The binder, an antibody Fv, covered a patch of loops and short strand segments on a bacterial DUF2190 family protein. This surface mixed acidic and polar side chains with exposed backbone and nonpolar residues such as proline and valine.

Target sequence: MKSFVQHGDTLTVVAPTAVGSGEGVLVGSIFGVAVTAAAGGANVPIKTTGVFNLAKTGSQEWNAGDLVYWDNANKRCTTVATGNALIGVAVAPVPDGAGDTIGRVRLNGAFGFPVAA

Starting antibody: VH: DVQLQESGPSLVKPSQTLSLTCSVTGDSITDGKWSWIRKFPGNRLEYMGYVQDPINIFYNPSLKSRISITRDTSKNQYYLDLNSVTTEDTATYYCANFQKSYWGQGTLVTVSA VL: DIVLTQSPATLSVTPGNSVSLSCRASQSISNFLHWYQQKSHESPRLLIKFANKLESGIPSRFSGSGSGTDFTLSINSVETEDFGMYFCQQRYTILKTFGGGTKLEIK

Predicted structure:
């Protein structure tokens, strides 16, 4: 097929700030999980599909099936939509403790959809 | 202080649509999961479903062909529509947000001819 | 569906005595089990979240224990205002379910 370039499950983007391996990266509406660490301004491969353990805001209960948004200011997932970008769904529940700061997210595989403030 | 208040008809005829409104004051419905629960005579509680902003909706499979849960963020309200009701749908209906520990006071809806 | 089985269905107790209420899940729900009290003509009131965490404003005579499939609500030295219905709820799955309730009544 003449228009095919590559599978879209891994993309290379310019890191907007320094990122660690396994951390979320949002560039415009593109969201993915960094495969490697990268300095700000450097190229970084990101996974746009799959299930990942990602940083989440504490003191926030998740249920399986909850919509998950990326809080780019704090570099973590949240179930709060306003001002954040929709990136996927929770695949496992998480309690509401302050130390419950990791959540398991299946990425939507399309894009981070911004939600107006 | 957050309040959830159910409103709607207290009497509905069989085969009609039961329509309820949950009015939320003191917090915004644009975030979170906003649920409907009903309590039958005999104290059995049933989870009916939720709406979460803007496209995530869940319905109890036992109700899926009859239930609709929607919201209007400009009015800060969310809604329950239950189609084709029978006398077995007589219950006290509650709106709730479990994660925030909000519950409405409940409204009794009787389905009878 | 996760079925929550509460026992006993009715528990008669003299004020000042202690009681335990049981909730058994049909499969493991980890610690995603919550306890509610509901008095006549009132909405449910959350007592215990995540099996054993006391909700703010709830008297310390209430406590919860268990994980997996077997859970217990304990009331130490029952007071007259404690009589009413008690429900367990699981939020482990997307389809939330409730137990059938235990009625706590004066002996």
């Amino acid at each position: 097929m003449k228009s095919f370039v590559q599978h879209g499950d891994t993309l290379t983007v310019v890191a907007p700030t320094a990122v660690g391996s396994g951390e979320g990266v949002l560039v415009g509406s593109i969201f993915g999980v960094a495969v490697t660490a990268a300095a700000g301004g450097a190229n970084v491969p990101i996974k746009t599909t799959g299930v990942f353990n990602l940083a989440k805001t504490g003191s926030q209960e998740w249920n399986a099936g909850d919509l998950v948004y990326w809080d780019n200011a704090n570099k973590r997932c949240t179930t709060v939509a306003t001002g954040n970008a929709l990136i996927g769904v929770a695949v496992a529940p998480v309690p509401d403790g302050a130390g419950d700061t990791i959540g398991r997210v299946r990425l939507n595989g399309a894009f981070g959809f911004p939600v107006a403030a | 202080d957050v309040q959830l208040q159910e409103s709607g008809p207290s009497l509905v005829k069989p085969s009609q649509t039961l329509s309820l409104t949950c009015s939320v004051t003191g917090d915004s419905i644009t975030d979170g999961k906003w649920s409907w629960i009903r309590k039958f005579p005999g104290n059995r509680l049933e989870y009916m479903g939720y709406v979460q902003d803007p496209i995530n909706i869940f319905y109890n499979p036992s109700l899926k062909s009859r239930i609709s849960i929607t919201r209007d963020t400009s009015k800060n309200q969310y809604y329950l529509d239950l189609n084709s009701v029978t006398t077995e749908d007589t219950a006290t209906y509650y709106c709730a947000n479990f994660q925030k520990s909000y519950w409405g006071q409940g409204t009794l809806v009787t389905v009878s001819a | 569906d996760i079925v929550l089985t509460q026992s006993p269905a009715t528990l008669s107790v003299t004020p000042g005595n202690s009681v335990s209420l049981s909730c058994r899940a049909s499969q493991s729900i980890s610690n995603f089990l919550h306890w509610y009290q509901q008095k006549s003509h009132e909405s449910p009131r959350l007592l215990i979240k995540f099996a054993n965490k006391l909700e703010s404003g709830i008297p310390s005579r209430f406590s919860g224990s268990g994980s997996g499939t077997d859970f217990t609500l304990s009331i130490n030295s029952v007071e007259t205002e404690d009589f009413g219905m008690y429900f367990c709820q699981q939020r482990y799955t997307i389809l939330k379910t409730f137990g059938g309730g235990t009625k706590l009544e004066i002996k």

Residues are numbered sequentially along each chain. At the outset, the heavy chain met target Asp66, Leu67 and the stretch from Val80 to Thr82, the light chain covered the target loop from Pro93 to Asp96, and both reached target Glu61 and Asn63. All structures and changes in binding described here were computed, and none was measured. Each variant was compared with the baseline, the best design up to that point.

## Heavy-chain D31G

D31G, in CDR-H1, was predicted to destabilize the complex. The aspartate had rested against target Val80 and hydrogen-bonded to Thr82 and the backbone of Ala81 and Thr82. Glycine has no side chain to offer there, although the variant could not be placed reliably enough to confirm what was lost. The starting design remained the baseline.

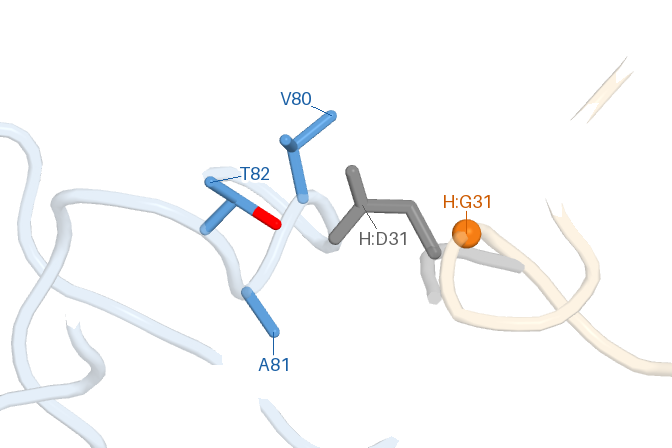
Heavy-chain D31G, with the old side chain in gray, the new residue in orange, and target Val80, Ala81 and Thr82 in blue. The close-ups each come from a single predicted structure, whose polar contacts are dashed; the description keeps to bonds found in a majority of the models.

## Heavy-chain F98L

The modelled interface improved with F98L in CDR-H3, and this variant became the baseline. Neither residue made steady contact with the target. Elsewhere, light-chain Lys96 gained a hydrogen bond to target Asn63, while heavy-chain Lys33 stopped packing against target Asp66. The smaller side chain may have let neighboring loops settle differently, but no direct contact explained the gain.

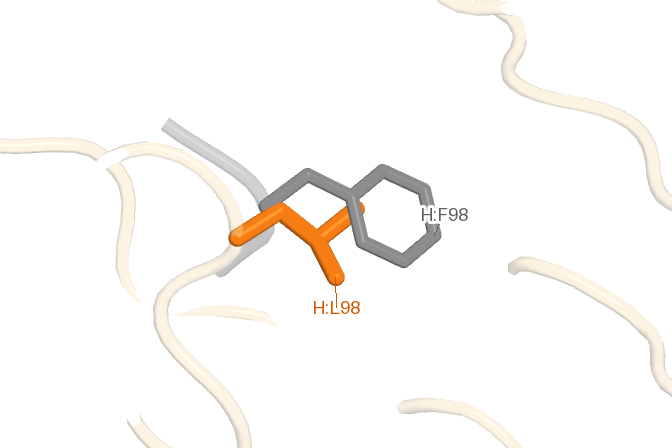
Heavy-chain F98L, with no target residue near enough to be drawn.

## Light-chain F50I

F50I, in CDR-L2, was computed to be unfavorable and was not kept. Phenylalanine had lain against target Glu61, Pro95 and Asp96, whereas isoleucine retained only Asp96. The binding pose shifted, and light-chain Arg91 gained packing with target Glu61. A branched aliphatic group apparently could not replace the broad face of the ring.

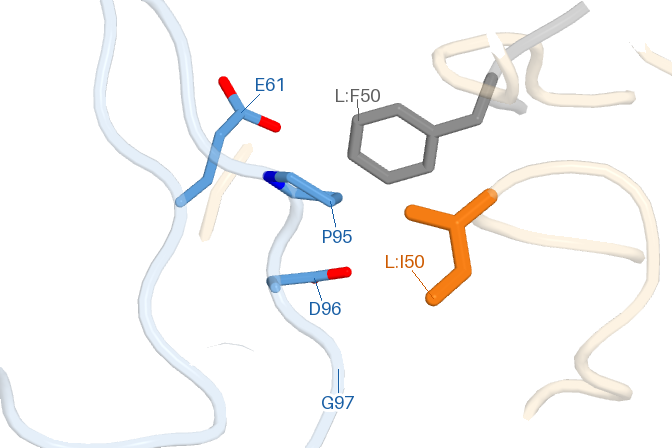
Light-chain F50I beside target Glu61, Pro95, Asp96 and Gly97.

## Light-chain F50M

At the same position, F50M was predicted to destabilize the complex strongly, so phenylalanine stayed. No reliable binding geometry emerged, leaving the new contacts unknown. Methionine is hydrophobic but flexible, and may have been a poor substitute for a rigid ring spanning target Glu61, Pro95 and Asp96.

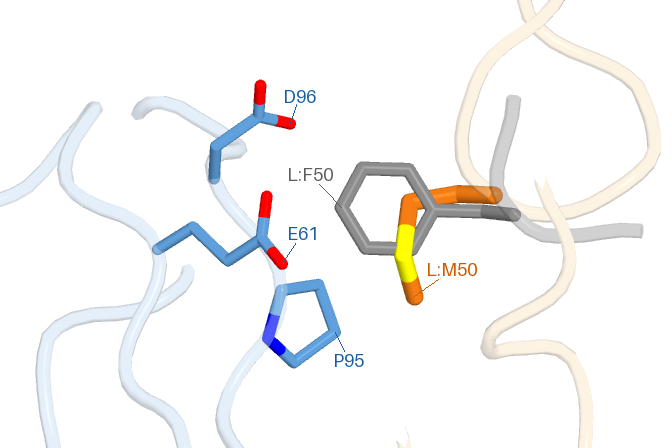
Light-chain F50M with target Glu61, Pro95 and Asp96.

## Heavy-chain Q52K

The CDR-H2 mutation Q52K was computed to be favorable and joined F98L in the baseline. Glutamine, which initially contacted target Leu67, had by this stage formed a hydrogen bond to the backbone of target Thr79. Lysine preserved that bond and also packed against Thr79, while light-chain Ile94 gained contact with target Asp66. Extra packing from the long lysine side chain plausibly contributed.

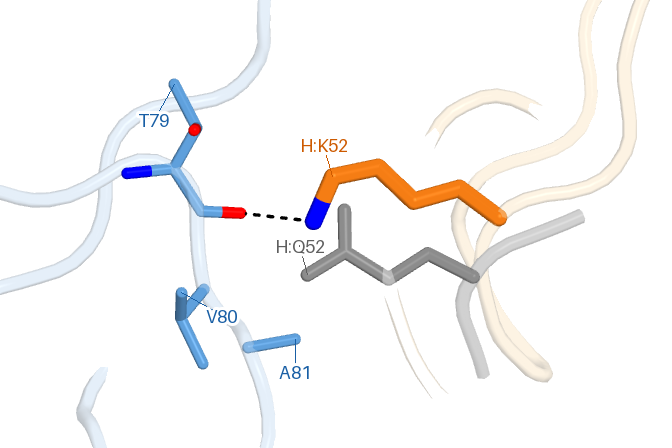
Heavy-chain Q52K near target Thr79, Val80 and Ala81.

## Heavy-chain D53E

With D53E, also in CDR-H2, the modelled interface deteriorated sharply, and aspartate was retained. Both residues only grazed target Tyr69 and Ala81, so local contacts did not explain the result. Light-chain Ile94, however, lost its packing against target Gly65 and Asp66, suggesting that one extra methylene disturbed the fit elsewhere.

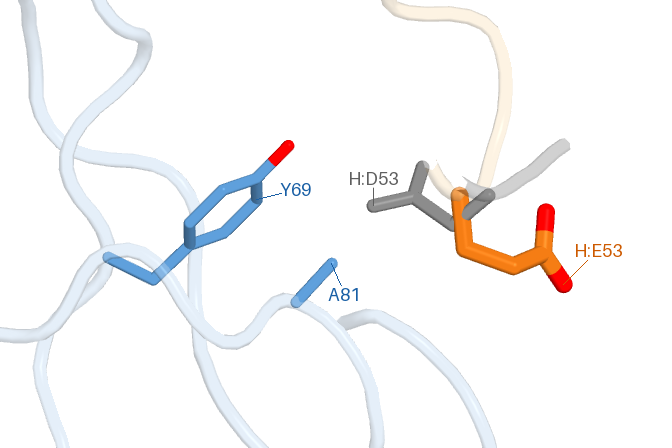
Heavy-chain D53E beside target Tyr69 and Ala81.

## Heavy-chain Y50F

Y50F left predicted stability essentially unchanged and was not adopted. This CDR-H2 tyrosine had made marginal contact with target Asp66, and phenylalanine made no lasting contact. Light-chain Ile94 also lost its packing with Asp66. Neither the hydroxyl nor that particular contact appeared to contribute much.

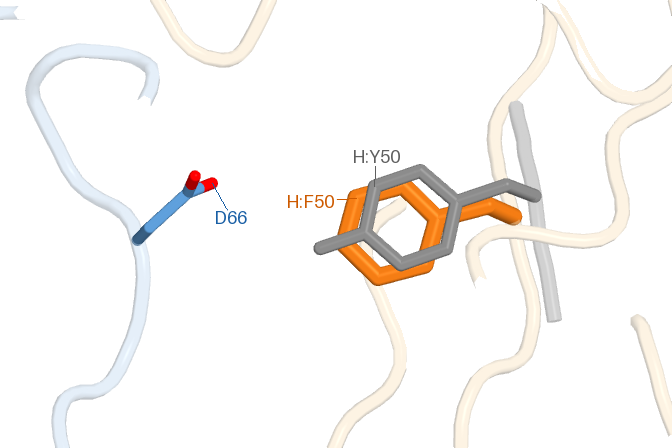
Heavy-chain Y50F with target Asp66.

## Light-chain I94L

In CDR-L3, I94L was computed to be roughly neutral, and the baseline stood. Leucine kept the packing against target Gly65 and Asp66 but lacked the backbone-to-backbone hydrogen bond with target Ala64. Either aliphatic side chain seemed able to cover this stretch.

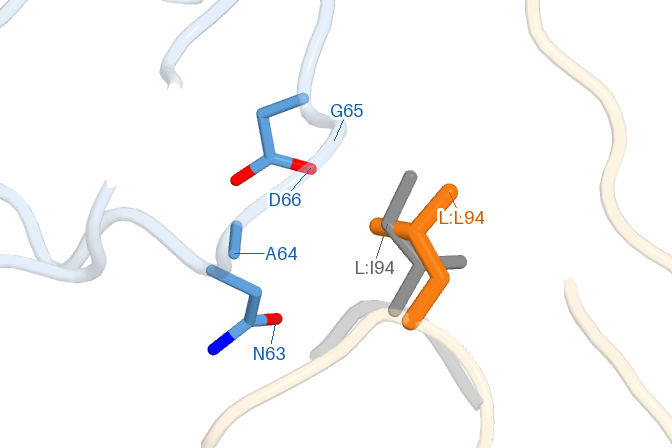
Light-chain I94L alongside target Asn63, Ala64, Gly65 and Asp66.

## Light-chain F32S

A large destabilization was predicted for F32S in CDR-L1, which was discarded. Phenylalanine had covered target Pro93, Val94 and Pro95, whereas serine scarcely reached Pro93. These residues form a nonpolar surface well suited to an aromatic ring, and a small polar side chain probably left it exposed.

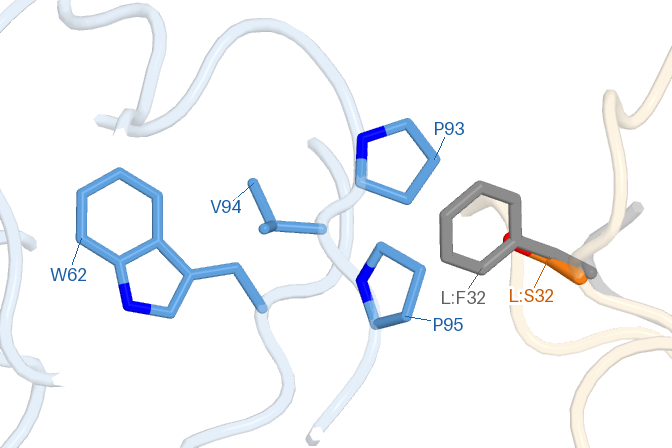
Light-chain F32S with target Trp62, Pro93, Val94 and Pro95.

## Light-chain F50H

The modelled interface deteriorated with F50H, and the baseline was unchanged. Histidine still lay against target Pro95 but lost the contacts with Glu61 and Asp96. Aromatic character alone therefore seemed insufficient, perhaps because imidazole is smaller and more polar than a phenyl ring.

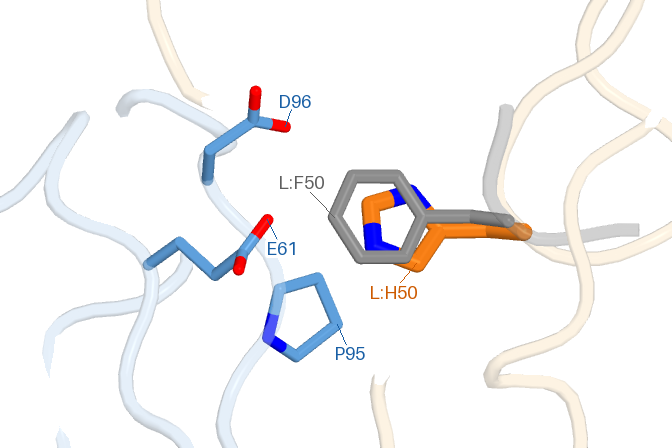
Light-chain F50H near target Glu61, Pro95 and Asp96.

## Light-chain F50N

F50N was computed to be unfavorable and was set aside. Of the target residues that phenylalanine had covered, asparagine merely brushed Pro95. Heavy-chain Gln99 gained a hydrogen bond to target Glu61, which apparently did not make up for the missing packing.

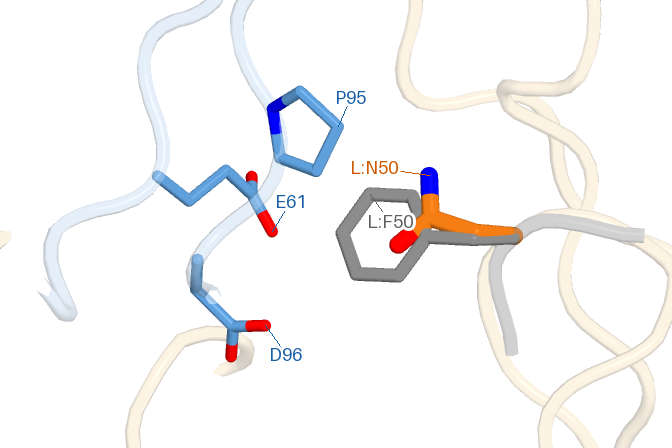
Light-chain F50N beside target Glu61, Pro95 and Asp96.

## Heavy-chain Q99E

The CDR-H3 mutation Q99E made little difference to the modelled interface, and glutamine was kept. Both residues packed against target Glu61, but glutamate brought a negative charge close to that acidic side chain. The expected repulsion carried no clear penalty, possibly because the packing survived and solvent screened the charges.

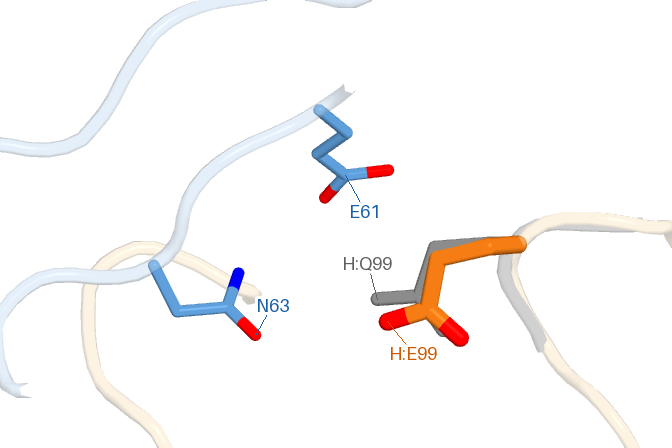
Heavy-chain Q99E with target Glu61 and Asn63.

## Heavy-chain N56S

N56S, in CDR-H2, was predicted neither to stabilize nor to destabilize the complex appreciably, and was not carried forward. Asparagine had rested on target Leu67, whereas serine only skimmed Leu67 and Tyr69. Heavy-chain Asp53 gained packing with target Ala81, which may have offset the loss.

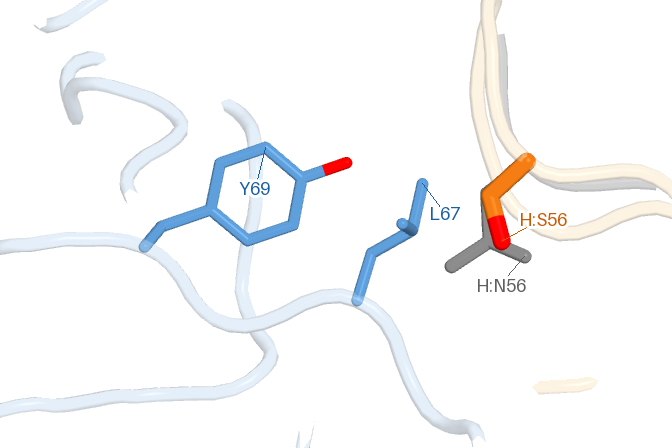
Heavy-chain N56S near target Leu67 and Tyr69.

## Light-chain Y92N

Y92N, in CDR-L3, was predicted to destabilize the complex, so tyrosine remained. The main-chain hydrogen bond to target Ala64 persisted, but packing against target Pro93 disappeared. This pointed to the contact between the ring and the proline as the contribution of the tyrosine side chain.

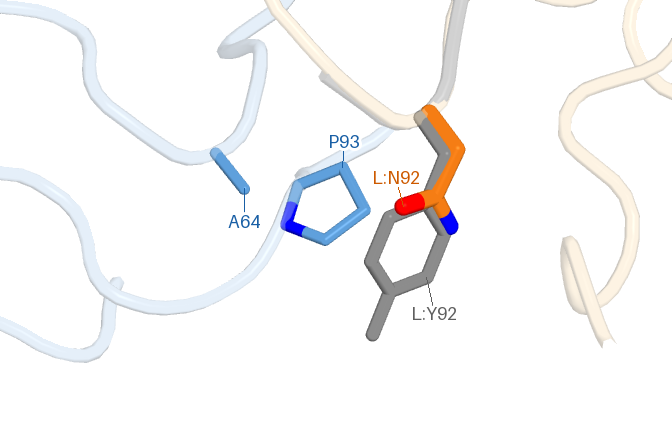
Light-chain Y92N beside target Ala64 and Pro93.

## Light-chain K96Y

K96Y, also in CDR-L3, was predicted to stabilize the complex and entered the baseline. Like lysine, tyrosine hydrogen-bonded to target Asn63, but it packed against that residue as well. Light-chain Ile94 also gained contact with Asn63, and heavy-chain Gln99 formed a hydrogen bond to target Glu61. The ring probably helped enclose the asparagine while preserving a polar partner for it.

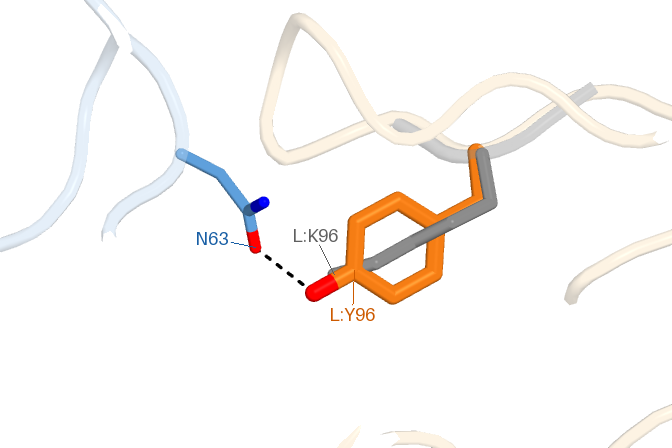
Light-chain K96Y with target Asn63.

## The resulting design and the target's preferences

The best design combined heavy-chain F98L+Q52K with light-chain K96Y. Its interface was modelled with confidence and computed to be far more favorable than that of the starting antibody.

Final antibody: VH: DVQLQESGPSLVKPSQTLSLTCSVTGDSITDGKWSWIRKFPGNRLEYMGYVKDPINIFYNPSLKSRISITRDTSKNQYYLDLNSVTTEDTATYYCANLQKSYWGQGTLVTVSA VL: DIVLTQSPATLSVTPGNSVSLSCRASQSISNFLHWYQQKSHESPRLLIKFANKLESGIPSRFSGSGSGTDFTLSINSVETEDFGMYFCQQRYTILYTFGGGTKLEIK

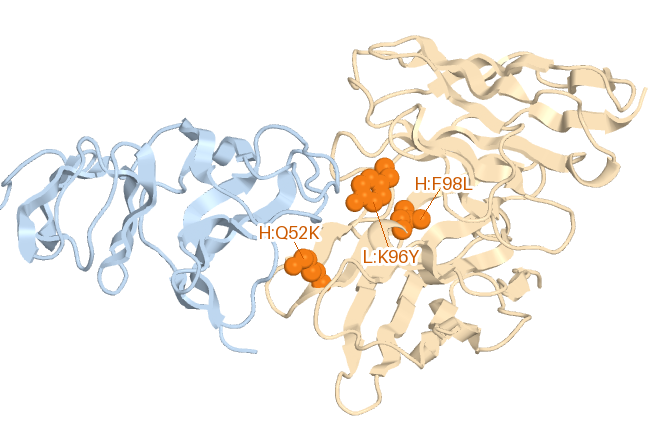
The final complex, with the target in pale blue, the binder in pale orange, and the side chains that differ from the start as orange spheres.

The predictions favored aromatic cover for the target's Pro93 to Asp96 loop, supplied by light-chain Phe32, Phe50 and Tyr92. Around target Asn63 and Thr79, they favored side chains that both hydrogen-bond and pack, namely light-chain Tyr96 and heavy-chain Lys52. Leucine was preferred to phenylalanine at heavy-chain position 98, apparently through an indirect effect. Salt bridges joined heavy-chain Lys33 to target Asp66, light-chain Lys49 to target Asp96, and light-chain Arg91 to target Glu61, suggesting a use for basic residues, although no variant tested these positions.

Conservative mutations at heavy-chain positions 50, 56 and 99 and light-chain position 94 were tolerated without predicted gain. The predictions argued against small polar residues in place of the light-chain rings covering the proline loop, and against even isoleucine, methionine or histidine at light-chain position 50. In the heavy chain, they favored keeping Asp31 over reducing it to glycine, and Asp53 over lengthening it to glutamate.